The target is the Restriction system protein Mrr-like N-terminal domain-containing protein from Candidatus Muproteobacteria, and the binder is a nanobody; residues are numbered sequentially along each chain shown.

Target sequence: MNERRFVKQYAKSLSGGPKKFVAILAYLAKGDTSKEVSLNEIEQLWNRTSSKALLGMKFNRFFPTTAKEHGWVNSRKRGLYSLDRSWKDIFSND

Starting nanobody: DVQLQASGGGSVQAGGSLRLSCVASQNILDFRFFGWYRQVPGSQRERVALIGYLLTKYAGSVEGRFTISRDNAKNSIYLQMNNLKPEDSAVYYCRATNDNVYWGQGTQVTVSS

This is the structural model for those sequences.
């Protein structure tokens, strides 16, 4: 599944930037909780898909911080993020 | 427009296995999630399993015994049910979501002790 289709199907409907951040991390990590992804790579995908028809908002540097506070993602090194096993909770309404 | 056809229900002894199938009338990649739900008379439908692009989820009562899967070429979603228990007896429904919600017809599963 390409990134544009993924964002339209899974990220667009999420309430708020922190959940959208987690979804993009999940796409890049291919759902693998052991994979680390750079913030730069996440932000680049975000910027390619930020249009109103897709994410509908600009990347905000507080989105990763808020995602960590919710326990959906982990960061062991500055600028690297991984999925927590709880990350699927962003889809709790499905 | 969107149709889901569930099948594979039946009667089985405790400890047995069944495989449920759900065939979609359109490309299953156009949906966000597929789920299997079950209902006993007098109760609400409960989610048994969920599958999406990068995730699966199971109810705690079926984890380790049930496996949800998909075959994109056949536009089909499956529920493999192993080590069945009388408590698993219910009508089973498949459900698909995108911006809308779609339900299949129920298929009865009956597990005898």
């Amino acid at each position: 599944m390409n990134e544009r289709r993924f964002v339209k199907q899974y990220a667009k409907s999420l309430s708020g930037g922190p959940k959208k951040f987690v979804a993009i991390l999940a796409y890049l990590a291919k759902g693998d909780t052991s994979k680390e992804v750079s913030l730069n790579e996440i932000e680049q995908l975000w910027n390619r898909t930020s249009s109103k028809a897709l994410l509908g908002m600009k990347f905000n540097r507080f989105f990763p911080t808020t995602a960590k506070e919710h326990g959906w993602v982990n960061s062991r090194k500055r600028g690297l993020y991984s999925l927590d096993r709880s990350w699927k909770d962003i889809f709790s309404n499905d | 427009d969107v149709q889901l056809q569930a099948s594979g229900g039946g009667s089985v002894q405790a400890g047995g296995s069944l495989r449920l199938s759900c065939v979609a009338s359109q490309n299953i990649l156009d949906f966000r999630f597929f789920g299997w739900y079950r209902q006993v008379p007098g109760s609400q439908r409960e989610r048994v399993a969920l599958i999406g692009y990068l995730l699966t989820k199971y109810a705690g009562s079926v984890e380790g015994r049930f496996t949800i899967s998909r075959d994109n070429a056949k536009n089909s979603i499956y529920l493999q049910m192993n080590n069945l228990k009388p408590e698993d007896s219910a009508v089973y429904y498949c459900r698909a979501t995108n911006d809308n919600v779609y339900w299949g017809q129920g298929t009865q599963v009956t597990v005898s002790s």

Every structure and every effect on binding described here was computed, and none was measured.

The first mutant carried the swap L55H in CDR2. In the starting design, the first running best, L55 lay against W87, K88 and F91 of the target. The swap was predicted to be very harmful, and the running best stayed as it was. The model did not settle on a trustworthy placement for H55, so its contacts are unknown. A likely reason is polarity: histidine is a poorer match than leucine for the largely nonpolar surface of W87 and F91.

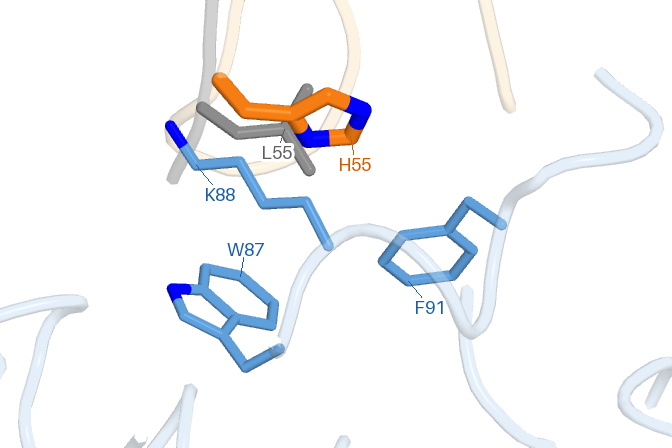
L55H in close-up, with the old side chain in gray, the new one in orange and target residues W87, K88 and F91 in blue. Only one of the repeated predictions is pictured each time, with dashes for its possible hydrogen bonds; some don't hold up in repeat predictions, and the text doesn't count them.

The next mutant had R32V, in CDR1. The side chain of R32 hydrogen-bonded to the backbone of target Q9 and lay against Y10, while its own backbone hydrogen-bonded to Y10 as well. Predicted affinity fell, and the swap was dropped. V32 kept the backbone bond to Y10 and touched both Q9 and Y10, but the side-chain hydrogen bond was gone. Valine has neither a charge nor a hydrogen-bonding group, which probably accounts for the loss.

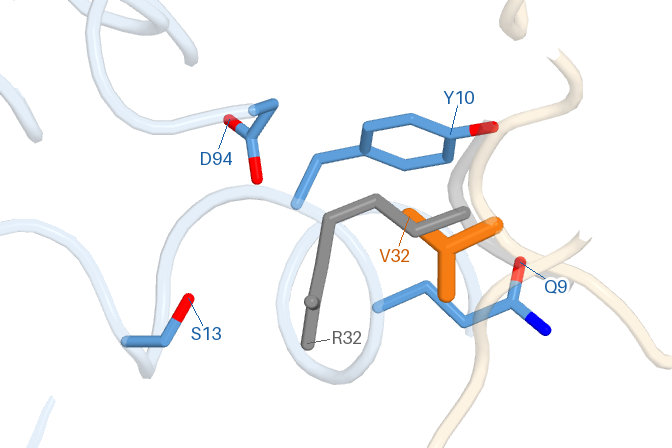
R32V beside target residues Q9, Y10, S13 and D94.

G52L came next, in CDR2. G52 made only slight contact with target Y10. This swap was predicted to be very harmful, so the running best did not change. No reliable position emerged for L52. Glycine has no side chain and leucine has a bulky one, so crowding is a reasonable guess, though the contacts cannot confirm it.

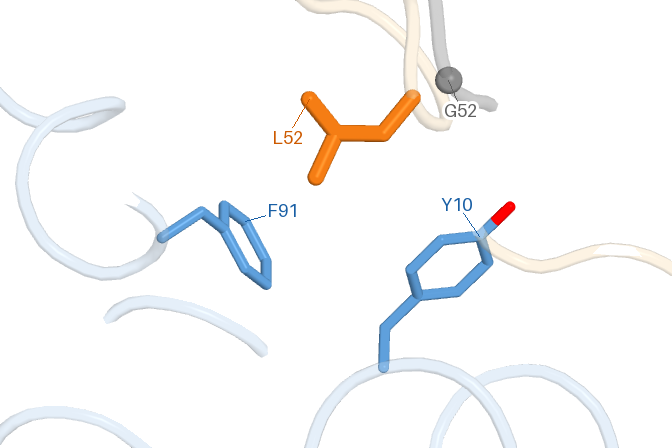
G52L near target residues Y10 and F91.

In the T56Y mutant, the swap replaced a CDR2 threonine whose backbone hydrogen-bonded to target K88. Predicted affinity fell, and T56 was retained. Y56 had only a faint contact with K88, and the backbone hydrogen bond was missing. The much larger tyrosine side chain may have disturbed the local fit.

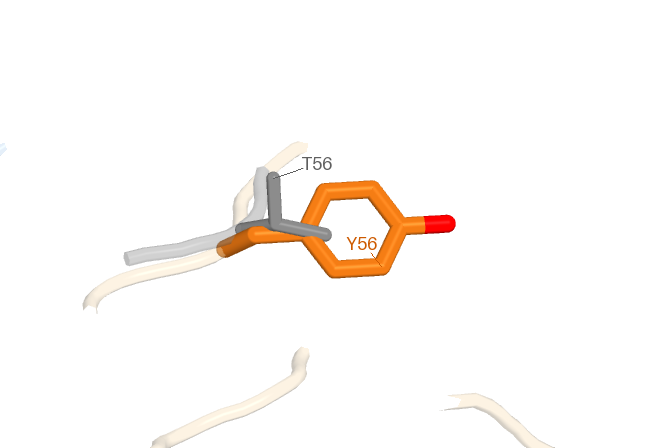
T56Y, with no target residue close enough to be drawn.

Two neighbouring CDR2 swaps were then made together, Y53L and L54P. Y53 lay against M1, F6, Y10 and Y27 of the target, and its backbone hydrogen-bonded to Y10; L54 sat against F6, A26 and K30. The pair was predicted to be very harmful and was not kept. Neither new residue could be placed with confidence. Leucine loses tyrosine's aromatic ring and hydroxyl, and proline restricts the backbone, so either swap could have contributed; the mutant cannot separate them.

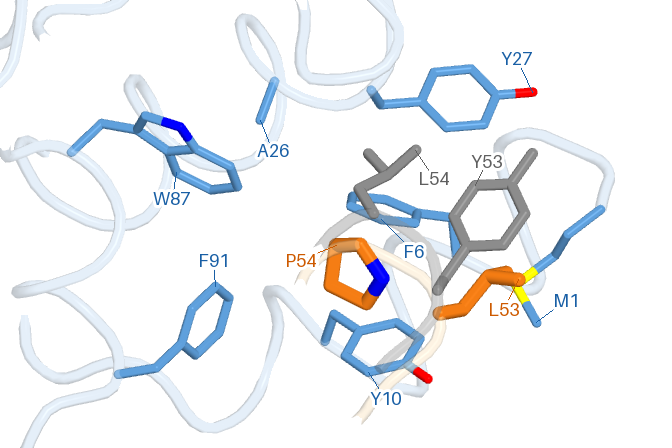
Y53L and L54P among target residues M1, F6, Y10, A26, Y27, W87 and F91.

Another double mutant joined D30A in CDR1 to G52N in CDR2. D30 formed a salt bridge with target R5, and G52 touched Y10 lightly. Together the swaps were predicted to be harmful, and the running best stood. N52 gained contact with Y10, F31 a backbone hydrogen bond to Q9, and R32 a salt bridge with D94. Against that, A30 only grazed R5 and Q9, F33 lost its contact with Y10, and Y53 lost its backbone hydrogen bond there. The missing negative charge opposite R5 is a plausible cause, but the share due to G52N is unknown.

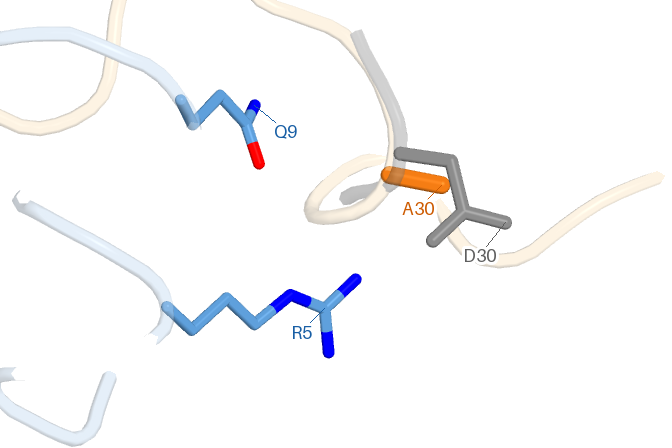
D30A beside target residues R5 and Q9.

D30P and Y53L were combined next, replacing the partner of R5 and the tyrosine set among M1, F6, Y10 and Y27. Predicted affinity fell sharply, and neither swap was carried forward. P30 made a backbone hydrogen bond to Q9 but no salt bridge, and L29 lost its backbone hydrogen bond to R5. L53 kept its backbone bond to Y10 and its contacts with M1, F6 and Y10, but not the one with Y27. Lost charge at 30 and lost aromaticity at 53 both fit the result, in unknown proportion.

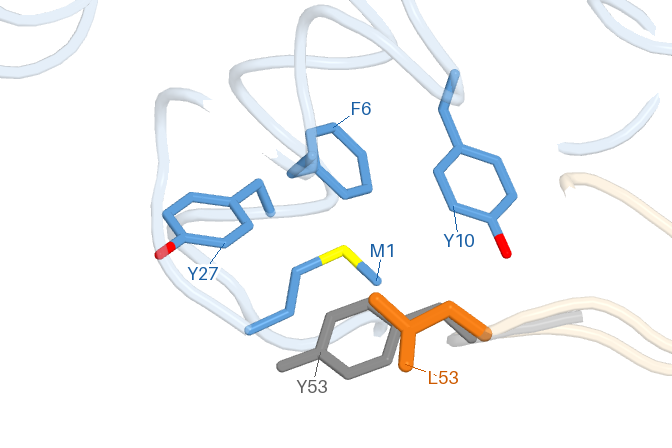
Y53L among target residues M1, F6, Y10 and Y27.

The following mutant paired two conservative CDR2 swaps, Y53F and K57R. Y53 had the contacts already described; the side chain of K57 hydrogen-bonded to the backbone of target K88 and lay against that residue. The pair was predicted to be very harmful, leaving the running best in place. F53 retained every listed contact of Y53, while R57 kept the hydrogen bond but lost the broader contact with K88. These modest changes do not explain so large a fall, nor do they show which swap mattered more.

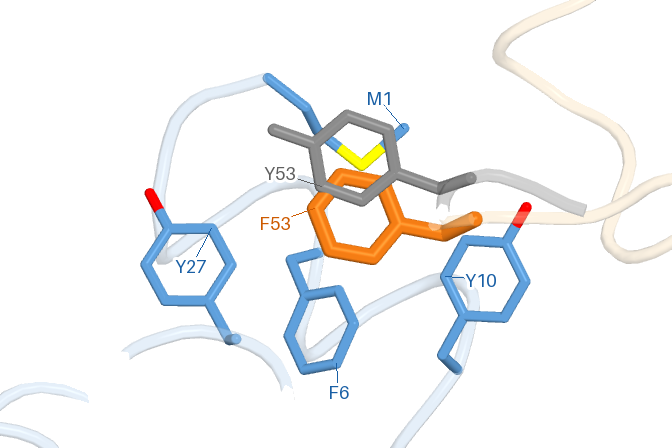
Y53F among target residues M1, F6, Y10 and Y27.

F33L in CDR1 was then joined with Y53I in CDR2. F33 rested against Y10, F91 and D94 of the target, and Y53 against its usual four residues. Predicted affinity fell sharply, and both aromatic residues were kept. The model gave no dependable placement for L33 or I53. Both swaps removed an aromatic ring from a site facing aromatic target residues, which may be the common fault.

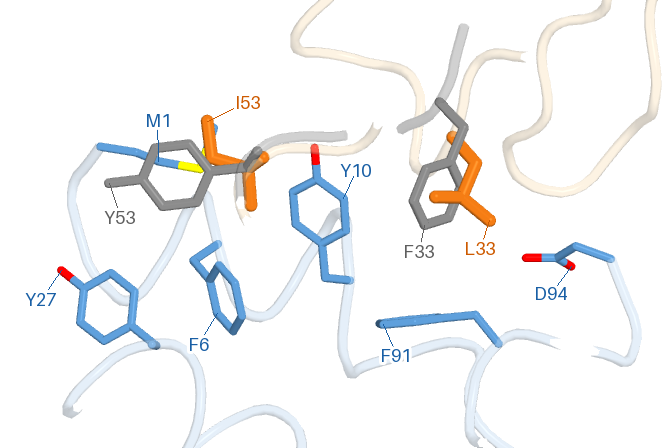
F33L and Y53I near target residues M1, F6, Y10, Y27, F91 and D94.

F33L appeared again, this time with its CDR1 neighbour swap F31Q. F31 had only light contact with Q9 and Y10, whereas F33 touched Y10, F91 and D94 more fully. The mutant was predicted to be very harmful, and the running best remained. Again, neither new side chain had a reliable position. Loss of the ring at 33 and the added polarity at 31 are both possible reasons, and the mutant does not distinguish them.

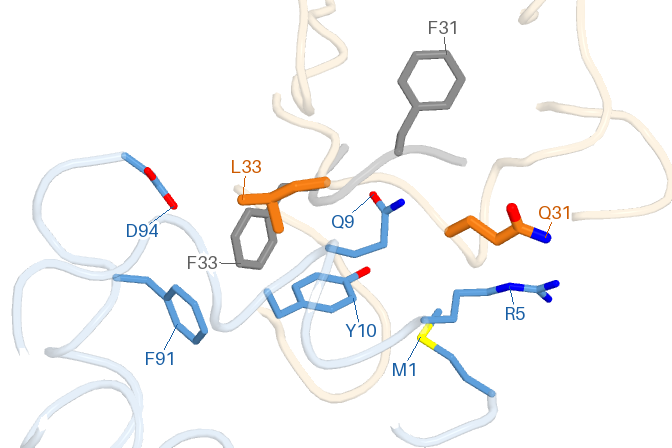
F31Q and F33L near target residues M1, R5, Q9, Y10, F91 and D94.

The next pair, also in CDR1, was D30L with R32Y. D30 held its salt bridge with R5, and R32 its hydrogen bonds to Q9 and Y10. Predicted affinity fell sharply, so both charged residues stayed. The placement of L30 and Y32 was too uncertain to read contacts from. Both swaps removed a charge, and at position 30 that charge had an opposite partner on the target; this is the likeliest reason, though not one the pair can prove.

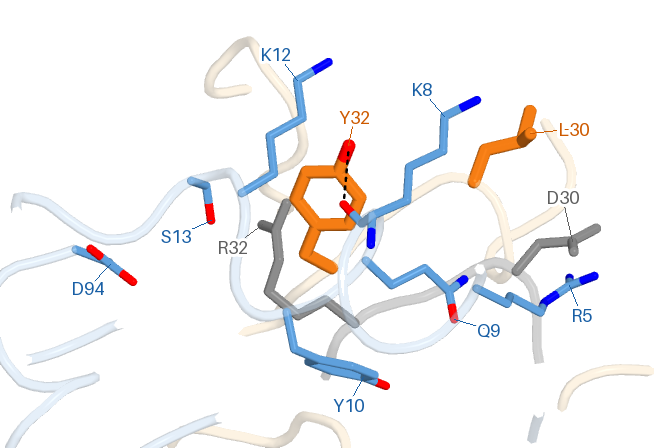
D30L and R32Y near target residues R5, K8, Q9, Y10, K12, S13 and D94.

F31W tested position 31 alone, where phenylalanine had made slight contact with Q9 and Y10. The swap was predicted to be harmful, and F31 was retained. W31 touched the same two residues just as lightly. R32 gained a hydrogen bond to S13 and a salt bridge with D94, but L29 lost its backbone hydrogen bond to R5. The mixed contacts give no clear explanation; tryptophan's extra size may have upset the loop.

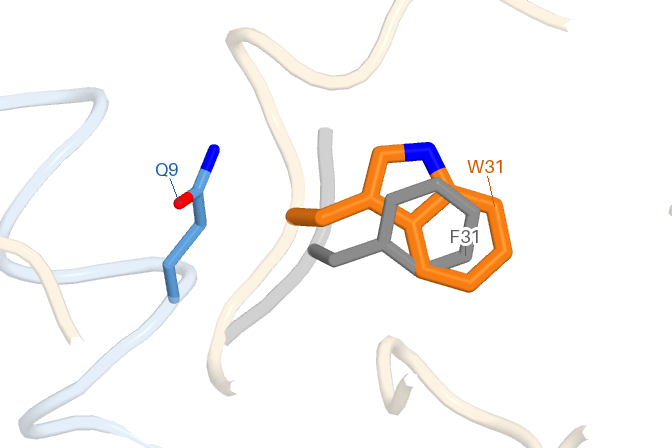
F31W beside target residue Q9.

Position 54 was next, with the single swap L54Q. L54 sat against F6, A26 and K30 of the target. Predicted affinity fell sharply, and leucine was kept. Q54 had no trustworthy placement. Glutamine is polar, and burying it against F6 and A26 would probably cost more than burying leucine.

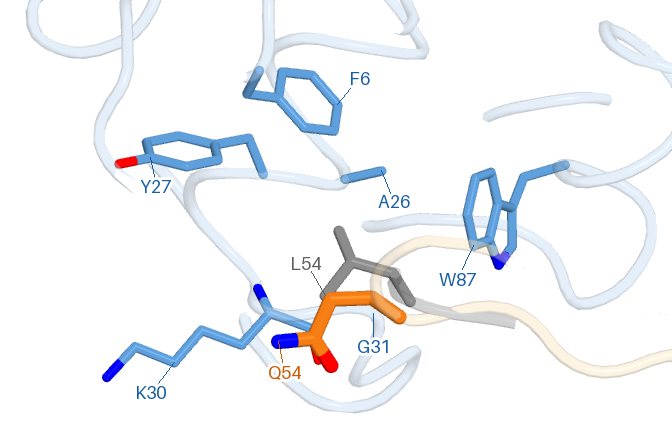
L54Q near target residues F6, A26, Y27, K30, G31 and W87.

Y53F then returned without a companion, so that only the hydroxyl of Y53 was removed. The swap was predicted to be harmful, and tyrosine stayed in the running best. F53 kept the contacts with M1, F6, Y10 and Y27 and the backbone hydrogen bond to Y10, so the listed contacts do not explain the fall. The lost hydroxyl, a polar group, is the natural suspect. The fall was smaller than when K57R was also present, which hints that K57R added harm.

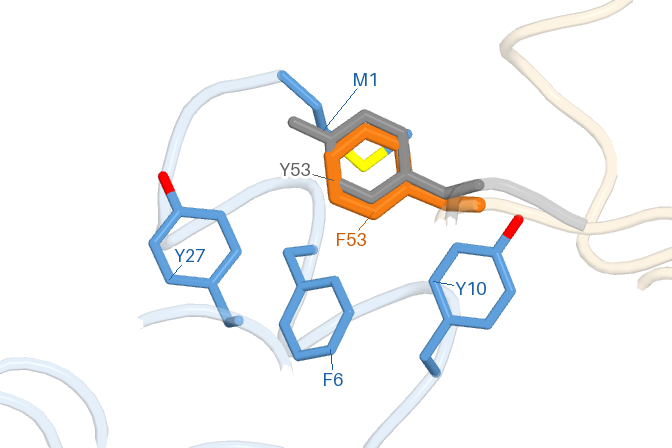
Y53F, as a single swap, among target residues M1, F6, Y10 and Y27.

A further double mutant held F33I in CDR1 and L54N in CDR2. The old residues lay against Y10, F91 and D94, and against F6, A26 and K30, respectively. The pair was predicted to be very harmful and was discarded. No confident contacts could be assigned to I33 or N54. Losing an aromatic ring at 33 and placing a polar group at 54 both fit the result, but the effects cannot be divided.

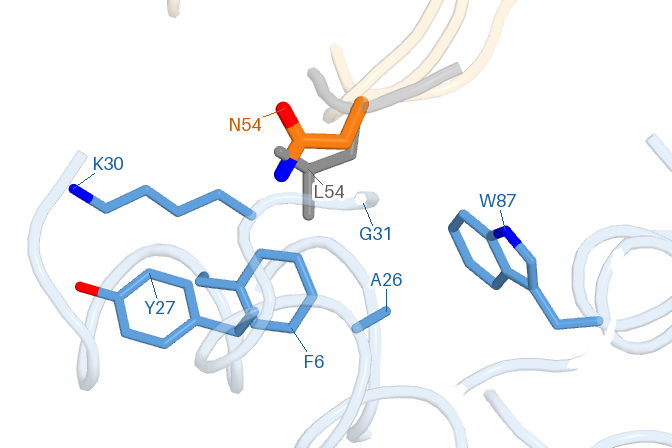
L54N, laid onto the earlier design's pose, near target residues F6, A26, Y27, K30, G31 and W87.

L55G was combined with N98D in CDR3. L55 covered W87, K88 and F91, whereas N98 had no lasting contact with the target. Predicted affinity fell, and the running best was unchanged. G55 only brushed K88, and D98 remained out of contact. New interactions appeared elsewhere: R32 with S13, Y37 with the backbone of D94, and L54 with W87. They evidently did not compensate. The missing nonpolar side chain at 55 is the likelier cause, although N98D was never isolated.

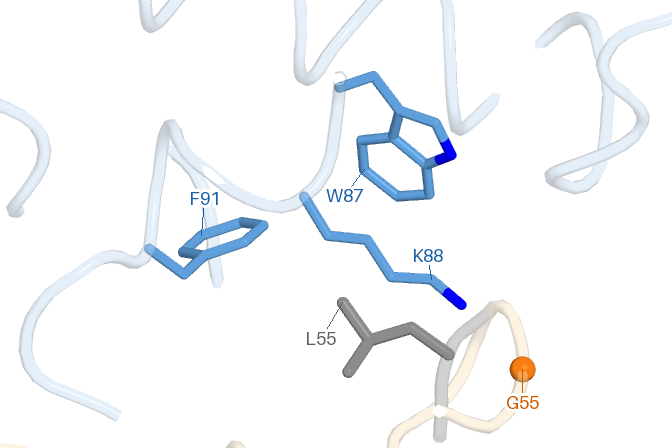
L55G near target residues W87, K88 and F91.

The next mutant returned to position 32 with R32K. As before, R32 hydrogen-bonded through its side chain to the backbone of Q9 and through its backbone to Y10, against which it also lay. This swap was predicted to be helpful, and K32 entered the running best. K32 kept the backbone bond and the contact with Y10, lost the bond to Q9, and gained contact with F91, a hydrogen bond to S13 and a salt bridge with D94. A retained positive charge, now paired with the negative D94, probably explains the gain.

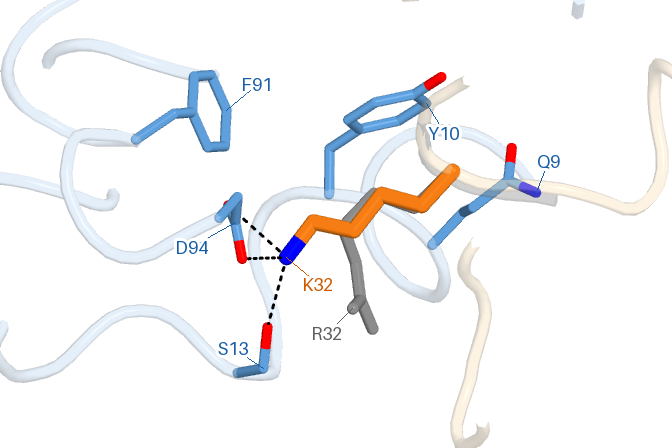
R32K near target residues Q9, Y10, S13, F91 and D94.

With K32 in place, F31L was tried. In this running best, the backbone of F31 hydrogen-bonded to target Q9. The swap was predicted to be harmful, so F31 stayed. L31 made only slight contact with Q9 and Y10, and the backbone hydrogen bond was absent. Leucine lacks the aromatic ring, but the lost bond is the clearer difference.

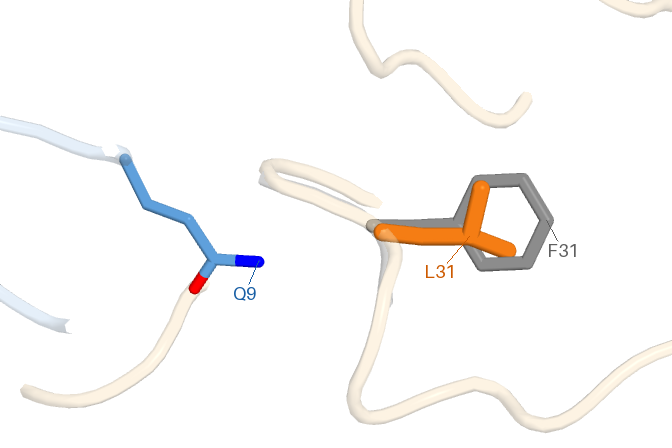
F31L beside target residue Q9.

The last mutant combined F34L in CDR1 with L54V in CDR2. F34 had no lasting contact with the target, while L54 lay against F6, A26 and K30. Predicted affinity rose, and both swaps were carried forward. L34 stayed out of contact, V54 kept all three of leucine's contacts, and the backbone of D30 gained a hydrogen bond to Q9. Valine preserves the nonpolar character of position 54, which may be why it was tolerated, but the source of the gain cannot be assigned to either swap.

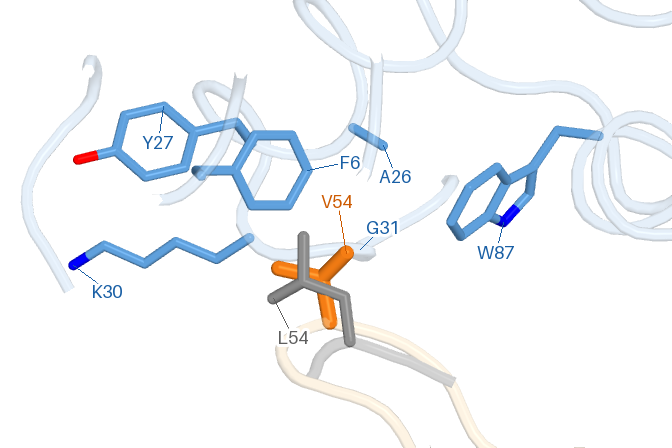
L54V near target residues F6, A26, Y27, K30, G31 and W87.

This last mutant was the overall best, with R32K, F34L and L54V together. Its predicted affinity was far above that of the starting design.

Final nanobody: DVQLQASGGGSVQAGGSLRLSCVASQNILDFKFLGWYRQVPGSQRERVALIGYVLTKYAGSVEGRFTISRDNAKNSIYLQMNNLKPEDSAVYYCRATNDNVYWGQGTQVTVSS

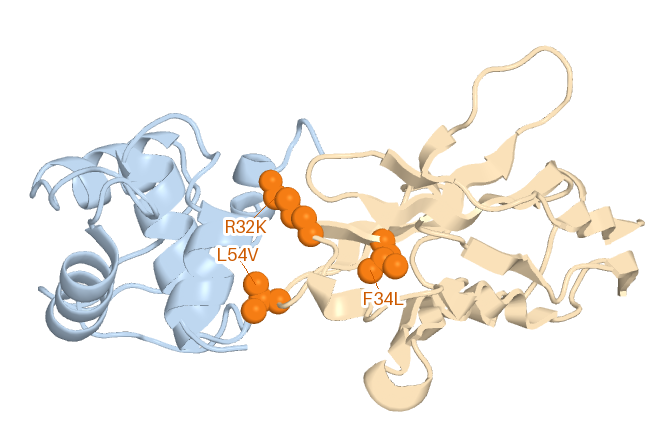
The whole final complex, with the target in pale blue, the binder in pale orange and the side chains changed from the start as orange spheres.

Taken together, the predictions favor a binder that meets this target mainly through CDR1 and CDR2. Position 55 should carry a nonpolar side chain such as leucine against W87 and F91; histidine and glycine both fared badly there. Position 54 also favors a nonpolar side chain, with leucine or valine suitable beside F6 and A26 and glutamine a poor choice. Position 53 favors tyrosine, ring and hydroxyl together, since even phenylalanine was predicted to be worse.

In CDR1, position 32 favors a positive charge, and lysine, which can pair with D94, was preferred to arginine. That salt bridge was not enough by itself, because two mutants in which R32 formed it still lost predicted affinity. Position 31 favors phenylalanine over tryptophan or leucine. An aromatic residue at 33 and a negative charge at 30, facing R5, also appear valuable, but every swap at those positions came with another, so these lessons are less certain.

Finally, the predictions advise against bulk at positions 52 and 56, where leucine and tyrosine respectively were harmful, and suggest keeping lysine at 57, though that position was tested only in a pair.